The target was the large ribosomal subunit protein uL22 from a Poribacteria bacterium: MSARAVAKNAPLSAQKVRLVADLVRNKTVNEAVDLLHYNGNRASHIVGRLLKSAVANAEELDATEAWHEGADLDPDALFVKKIFVDEGVTMKRIRPRARGMAFRVLRRRCHITLEVDDR

The starting binder was a nanobody (VHH): QVQLVESGGGLVQAGGSLRLSCVVSGSTFGVLRMGWYRQAPGKQRELVAAITSGGRIYYVDSVKGRFTISKDNAKKTVYLQMNSLKPEDTADYFCNLRRFDGGLRRVWGQGTQVTVSS

The predicted pose of the binder on its target:
Amino acid sequence: MSARAVAKNAPLSAQKVRLVADLVRNKTVNEAVDLLHYNGNRASHIVGRLLKSAVANAEELDATEAWHEGADLDPDALFVKKIFVDEGVTMKRIRPRARGMAFRVLRRRCHITLEVDDR
Amino acid sequence: QVQLVESGGGLVQAGGSLRLSCVVSGSTFGVLRMGWYRQAPGKQRELVAAITSGGRIYYVDSVKGRFTISKDNAKKTVYLQMNSLKPEDTADYFCNLRRFDGGLRRVWGQGTQVTVSS
């Protein structure tokens, strides 16, 4: 049994988050932390918080011996097994401009699923 | 830098009680869980009890109803109250801490010996 976390309605486009997802996919948790820190953008911070949540869920399973039928979770082997991004609802907003013209601004959202495992 | 110091082990007769203490030296920021493991000679280390940062408590089946894990956040201490001790409980007992602060890390104490005579 792997451990997962989901961020629903993250205030970013799926495309921007997928770039960061590709960076950390199949990396150990500790490698992923370093990559996200170095990369440093908004998507990296969101994925970083999600990673922490998934790791906390894995530690909860390990504490109950539900982690792979009671196997000891190895923190050095824990890795990002799955990370994928679904498009969410796009919000349309209208911004007035000084020249009397209005234009639409899109507020894209996405859903991020991150799963960690040590096997 | 975080260190764990266990105390409270010793020799006790079957049916007796001991209280183990594990004091955290250093910051507790990012701690996800703490727990007690034990290792008898020639056997693999096994989880005995754990307490998560969210307050969930878990025990291995062989100690349920006899052992109680608790924590005192002000003293940065985790306890294992061991009642109705059996010779099978004889082992080295280790405090363990898991934290996620700039990375996922595991910290072990040096251990305290519990010997239960029949």
């Amino acid at each position: 049994m792997s451990a997962r976390a989901v961020a629903k309605n993250a205030p970013l486009s799926a495309q921007k988050v997928r770039l960061v997802a590709d960076l950390v996919r199949n990396k150990t948790v500790n490698e992923a932390v370093d990559l996200l820190h170095y990369n440093g953008n908004r998507a990296s911070h969101i994925v970083g918080r999600l990673l922490k949540s998934a790791v906390a869920n894995a530690e909860e399973l390990d504490a109950t011996e539900a982690w792979h039928e009671g196997a000891d979770l190895d923190p050095d082997a824990l890795f990002v097994k799955k990370i994928f991004v679904d498009e969410g609802v796009t919000m349309k907003r209208i911004r007035p401009r000084a020249r009397g013209m209005a234009f639409r601004v899109l507020r894209r959202r996405c859903h991020i699923t991150l799963e960690v495992d040590d096997r | 830098q975080v260190q764990l110091v266990e105390s409270g082990g010793g020799l006790v007769q079957a049916g007796g009680s001991l209280r183990l203490s594990c004091v955290v030296s250093g910051s507790t920021f990012g701690v996800l869980r703490m727990g007690w493991y034990r290792q008898a000679p020639g056997k693999q280390r096994e989880l005995v009890a754990a307490i998560t940062s969210g307050g969930r408590i878990y025990y291995v089946d062989s100690v349920k109803g006899r052992f109680t894990i608790s924590k005192d956040n002000a003293k940065k201490t985790v306890y294992l109250q061991m009642n109705s001790l059996k010779p099978e409980d004889t082992a080295d007992y280790f405090c363990n801490l898991r934290r996620f602060d700039g990375g996922l890390r595991r910290v072990w104490g040096q251990g305290t010996q519990v010997t239960v005579s029949s």

Residues are numbered sequentially along each chain, without an antibody scheme. The structures and binding outcomes described here are all predictions, with no measured affinities behind them.

The site spanned helices and an adjoining loop of the target. It combined hydrophobic residues, including V29, V33, V55, A56 and P75, with the acidic E59, E60, D62, D72 and D74. The starting nanobody met the hydrophobic part with L32, F100 and L104, and the acids with R33, R56, R98 and R106.

## Variant 1: L104H

With L104H in CDR3, the predicted affinity of the binder for the target rose sharply. The leucine had rested against target V55 and P75 while its backbone hydrogen-bonded to target N30. Histidine kept all of this and also reached target E59, adding packing and a hydrogen bond. Binder F100 gained contact with target V55, and binder R106 bonded to the backbone of target L73, so the benefit may have been spread across the loop. This variant became the current lead.

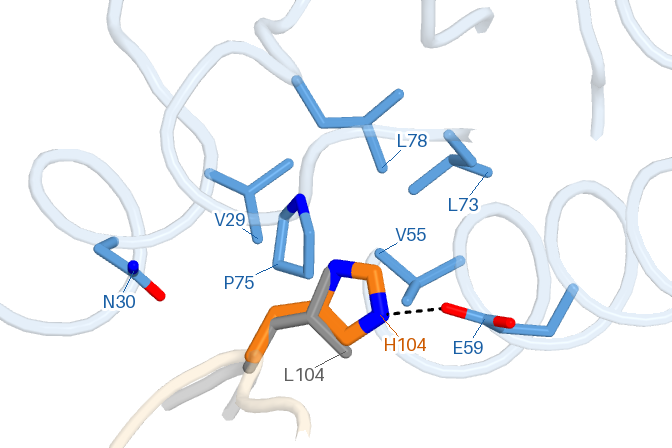
L104H near target N30, V55, E59 and P75, with the old side chain in gray, the new one in orange and target residues in blue. Dashes in these pictures mark polar contacts in a single prediction; the description keeps to bonds found in a majority of the models.

## Variant 2: T52R

Following T52R in CDR2, predicted binding was greatly reduced. The threonine had sat against target E60, and with arginine there the binder could no longer be placed reliably. A positive charge might seem to suit a glutamate, but this position probably lacked room for so long a side chain.

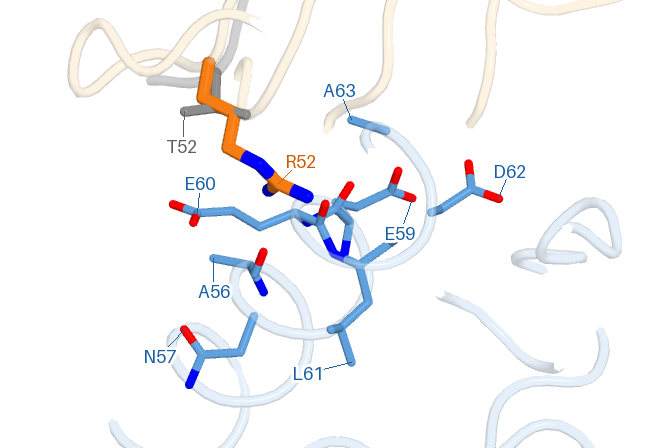
T52R laid onto the earlier pose, near target N57, E59, E60 and D62.

## Variant 3: G54L and Y58K

Basically, G54L and Y58K together in CDR2 pushed predicted binding upward. Leucine lay against target E60, which glycine had only grazed. Lysine kept the tyrosine's contact with target A63 and added a salt bridge and a hydrogen bond to the side chain and backbone of target D62. Target D72 lost binder R106 as a partner but gained binder R33 and Y37. Both swaps made chemical sense, though this variant could not divide the credit. The pair joined H104 in the current lead.

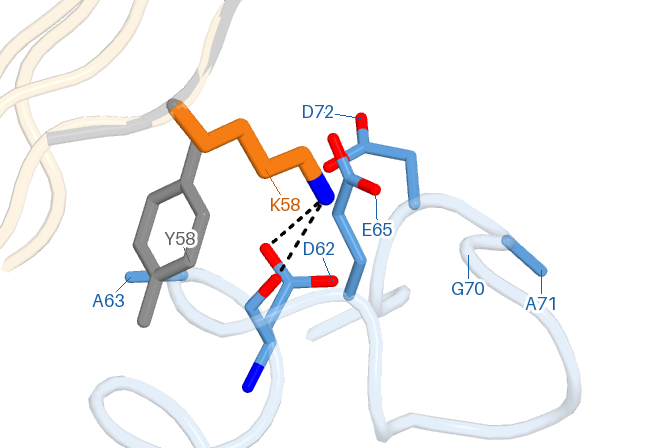
Y58K near target D62, A63, G70 and A71, with the old binder laid onto the new pose.

## Variant 4: L32K

With L32K in CDR1, predicted affinity fell steeply. The leucine had covered target A56 and E59, and the lysine variant found no dependable docking position. Despite the nearby acid, this spot seemed to call for hydrophobic packing, which a charged amine would disturb.

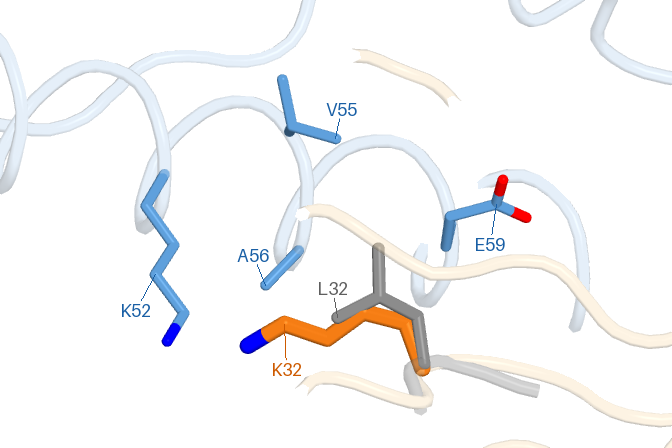
L32K laid onto the earlier pose, near target K52, V55, A56 and E59.

## Variant 5: R56E

Following R56E in CDR2, predicted binding was much weaker. The arginine had formed a salt bridge with target E60 and leaned on target T64. With glutamate, the arrangement of the complex became uncertain, plausibly because attraction to E60 had turned into repulsion.

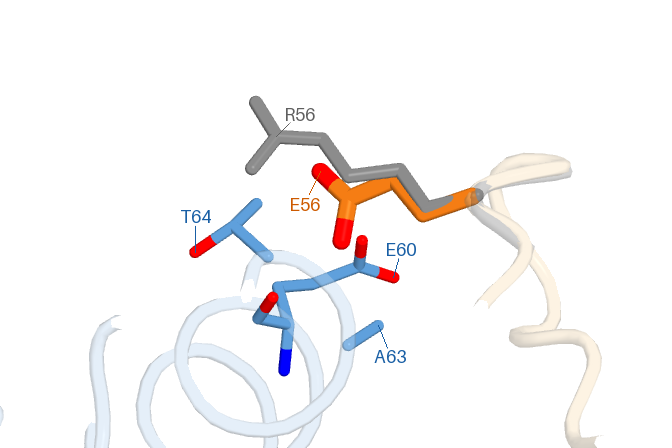
R56E laid onto the earlier pose, near target E60, A63 and T64.

## Variant 6: R33K and R98I

Basically, R33K in CDR1 and R98I in CDR3 drove predicted binding far down. Both arginines had formed salt bridges with target E59 and D72, and binder R33 also paired with target D62. No trustworthy complex emerged without them. Lysine retains a charge but offers fewer hydrogen bonds, and isoleucine offers neither, so either swap could have contributed.

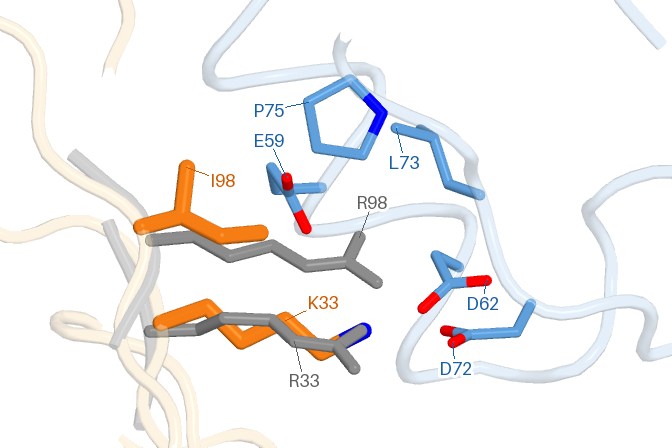
R33K and R98I laid onto the earlier pose, near target E59, D62, D72 and P75.

## Variant 7: L32T

With L32T, predicted affinity dropped. Threonine stayed against target E59 and added a hydrogen bond to it, but gave up the leucine's contact with target A56. Binder T52 and L54 also lost their hold on target E60. As with lysine here, a polar group appeared to be a poor substitute for hydrophobic bulk.

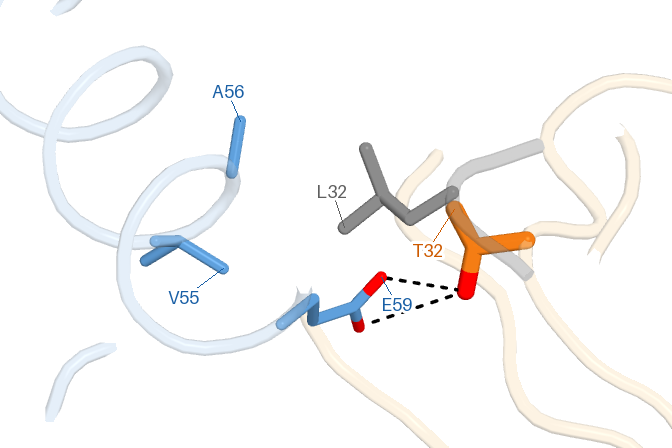
L32T near target V55, A56 and E59.

## Variant 8: G103D

Following G103D in CDR3, predicted binding was severely reduced. The glycine had only brushed target N30 and V33, and aspartate made no lasting contact. Farther away, binder R33, Y37 and R98 lost their bonds to target D72, while binder K58 gained one. The local contacts did not explain so large a loss. The loop may have needed glycine's flexibility, or the extra negative charge may have been unwelcome at an acidic site.

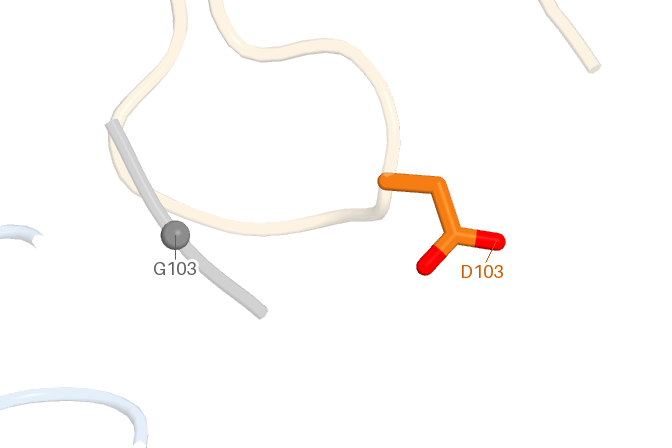
G103D with the old binder laid onto the new pose, and no target residue near enough to draw.

## Variant 9: H104L

Basically, H104L, a return to the original residue, moved predicted binding upward. Leucine gave up the histidine's contacts with target E59, kept those with N30, V55 and P75, and now reached L78. Elsewhere, binder L32 gained contact with target V55, binder L47 with target D72, and binder S53 with target E60.

The opposite swap had helped in variant 1, before CDR2 was changed, so the preference at position 104 apparently depended on the rest of the interface. The current lead now carried only G54L and Y58K.

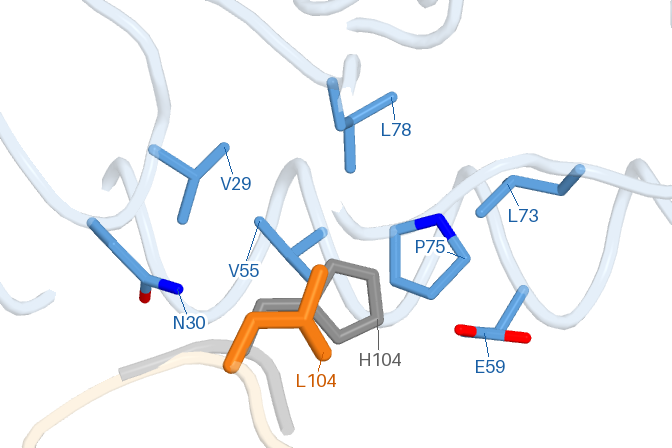
H104L near target N30, V55, E59, P75 and L78.

## Variant 10: R98L

With R98L, predicted affinity fell a long way. In the current lead, this arginine formed salt bridges with target E59, D62 and D72, bonded to the backbone of L73, and lay against E59, L73 and P75. Leucine retained only the P75 contact, and binder L32 came away from target V55 and A56. A hydrocarbon side chain presumably could not stand in for a charge shared among these acids.

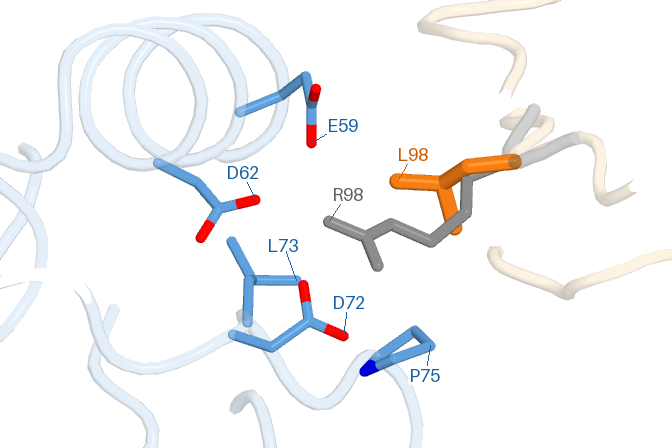
R98L near target E59, D62, D72, L73 and P75.

## Variant 11: L54R and R98E

Following L54R and R98E, predicted binding was strongly reduced. Arginine at 54 still lay against target E60, but traded the backbone hydrogen bond to it for a bond to target N57. Glutamate at 98 lost the arginine's salt bridges and put a negative charge beside target E59. Given variant 10, the charge reversal was the likelier cause, although the two effects were not separated.

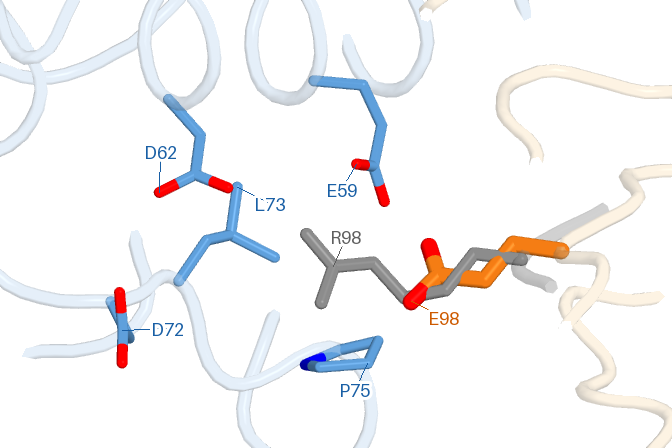
R98E near target E59, D62, D72, L73 and P75.

## Variant 12: R56W

Basically, R56W pushed predicted binding well down. By this stage the arginine only skimmed target E60, A63 and T64, whereas tryptophan settled against E60 and T64. However, binder T52 lost its hydrogen bond to target E60, and binder L32 and Y37 each lost some packing. The bulky ring may have displaced its neighbors. Together with R56E, this suggested that a positive charge here mattered even without a steady salt bridge.

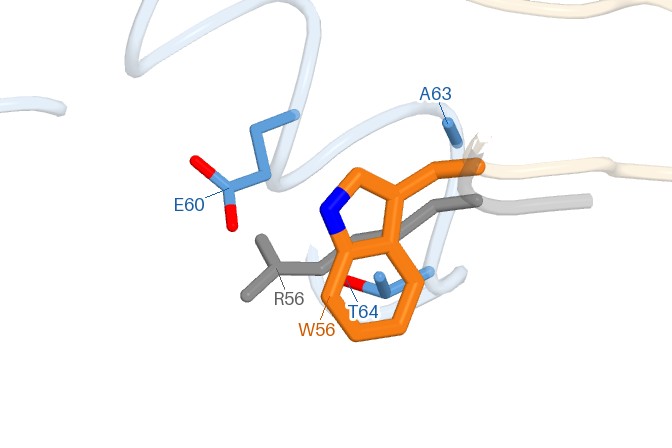
R56W near target E60, A63 and T64.

## Variant 13: L54A

With L54A, predicted affinity declined steeply. Leucine had both lain against target E60 and bonded to it through the backbone, while alanine scarcely reached it. The hydrogen bond from binder S53 to E60 disappeared too. A longer side chain at 54 probably helped seat this whole stretch of CDR2.

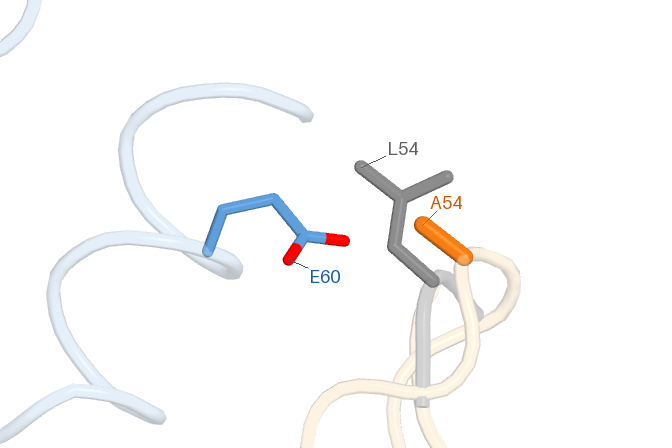
L54A beside target E60.

## Variant 14: R98Y

Following R98Y, predicted binding was far weaker. Tyrosine kept contact with target E59 and P75, but supplied none of the salt bridges or the bond to the backbone of target L73. Binder L32 also lost its packing against target V55, A56 and E59. Filling the space was apparently not enough, and a large neutral residue may have disturbed the adjacent packing.

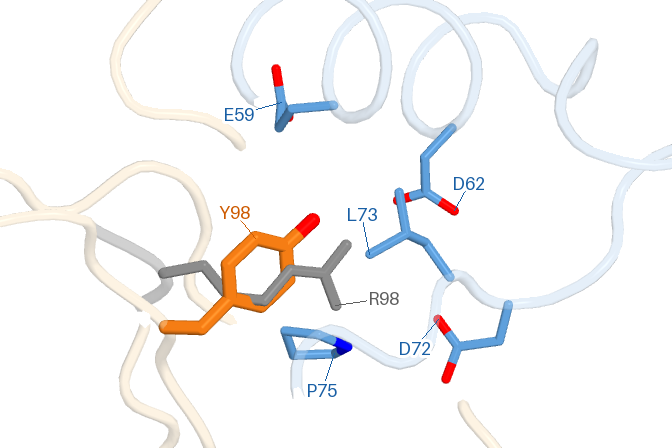
R98Y near target E59, D62, D72, L73 and P75.

## Variant 15: R33H

Basically, R33H sent predicted binding sharply downward. The arginine had paired with target E59, D62 and D72, and the histidine variant yielded no well-defined complex. Shorter and mostly uncharged, histidine probably could not span those acids. Unlike variant 6, this showed that replacing binder R33 alone was enough to upset the modelled interface.

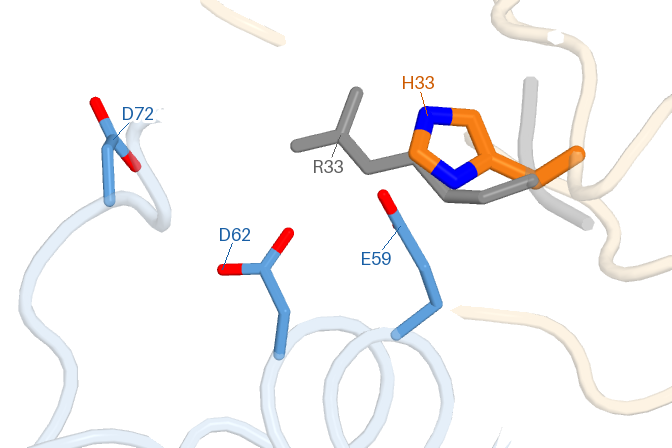
R33H near target E59, D62 and D72.

## Variant 16: K58R and Y59H

With K58R and Y59H in CDR2, predicted affinity fell. The lysine had bonded to the backbones of target D62, G70 and A71, besides its salt bridge to D62. Arginine lost the A71 bond but added a salt bridge to target E65, which the new histidine also grazed; the tyrosine had made no regular contact. Meanwhile, binder S53 and L54 lost their hydrogen bonds to target E60. Reaching E65 may have drawn CDR2 out of place, but neither swap could be blamed individually.

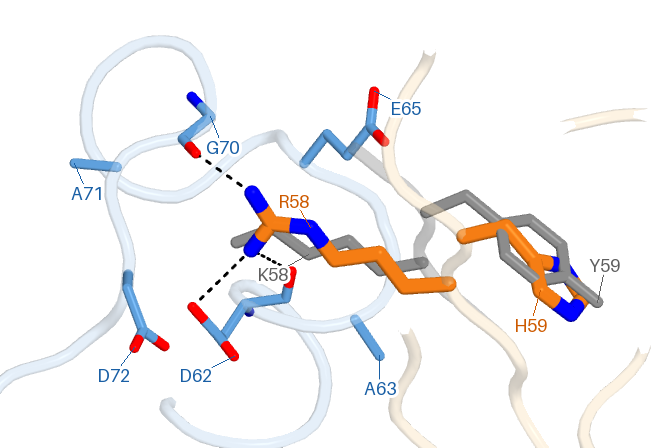
K58R and Y59H near target D62, E65, G70 and A71.

## Variant 17: R98S

Following R98S, predicted binding was reduced, though less than with leucine or tyrosine. Serine replaced the arginine's network with a hydrogen bond to target E59. Binder R106 left target D76 and took over the salt bridge to D72 and the bond to the backbone of L73. The small serine may have left room for this partial compensation.

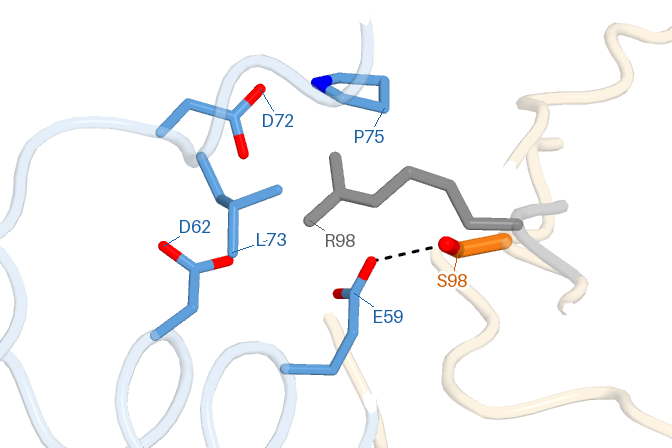
R98S near target E59, D62, D72, L73 and P75.

## Variant 18: R33P and L104Y

Basically, R33P and L104Y pushed predicted binding far downward, leaving the binder's placement unresolved. Proline removed the charge that had paired with target E59, D62 and D72, and may have constrained the CDR1 backbone. Tyrosine put a larger ring where leucine had met target V55, P75 and L78. In light of R33H, losing the arginine could have sufficed, so tyrosine's own effect remained unknown.

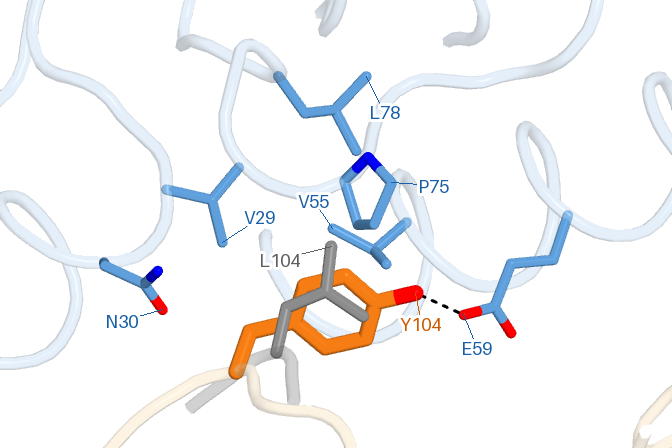
L104Y near target N30, V55, P75 and L78.

## Variant 19: L54Q

With L54Q, predicted affinity stayed about where it was. Glutamine preserved both the packing against target E60 and the backbone hydrogen bond to it, although binder R33 lost its salt bridge to target E59. Set beside the alanine result, this suggested that length mattered more than hydrophobicity at 54. The current lead kept its leucine.

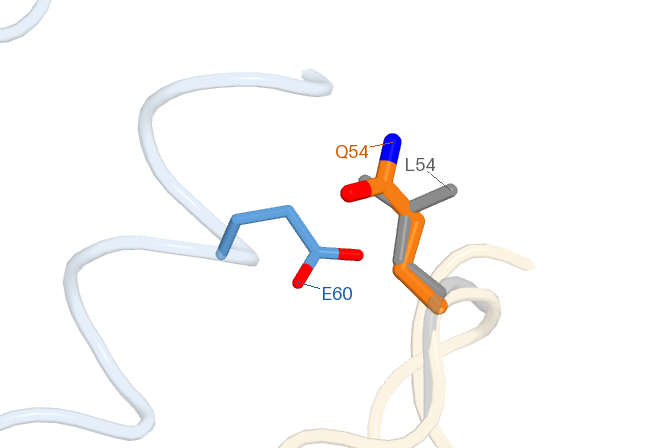
L54Q beside target E60.

## The resulting design

The best design overall was variant 9, which differed from the start by G54L and Y58K. It had a confidently modelled interface and was predicted to bind far better than the starting nanobody.

Its sequence was: QVQLVESGGGLVQAGGSLRLSCVVSGSTFGVLRMGWYRQAPGKQRELVAAITSLGRIKYVDSVKGRFTISKDNAKKTVYLQMNSLKPEDTADYFCNLRRFDGGLRRVWGQGTQVTVSS

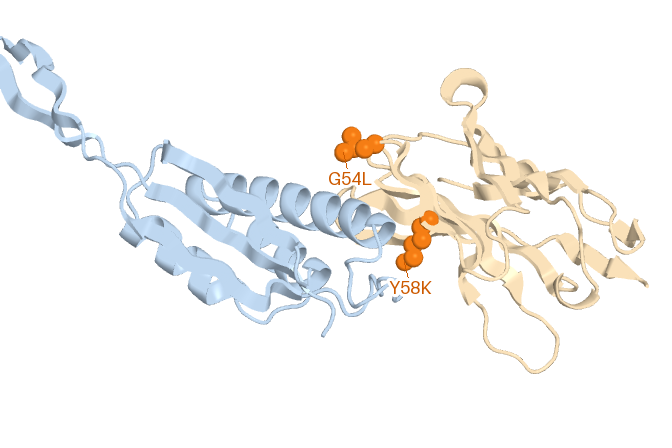
The whole final complex, with the target in pale blue, the binder in pale orange and the side chains that differ from the start as orange spheres.

## What the target wants

Above all, the predictions favored arginines at binder positions 33 and 98, facing target E59, D62 and D72. Every variant that replaced either fared worse. Lysine at binder 58 complemented them by engaging target D62 and the backbone of the loop at G70 and A71, though it was only ever introduced or replaced alongside another swap. Around target E60, the favored arrangement was a compact threonine at binder 52, a side chain as long as leucine or glutamine at 54, and arginine at 56.

On the hydrophobic side, the predictions favored leucine at binder 32, over target V55 and A56. Binder 104 accepted histidine or leucine against target V55 and P75, with leucine preferred once CDR2 had changed. Binder F100, on the target's valines, and R106, at target D74 and D76, also held the modelled interface but were never swapped.

The predictions argued against adding acids to the binding loops, replacing glycine at binder 103 with aspartate, making 32 polar, shrinking 54, or putting bulky residues at 52 or 56 in place of the originals. Positive charge was not favored everywhere, as T52R and L32K showed, and an extra contact was no predicted gain when it came at the expense of the bonds around target E60 or D72.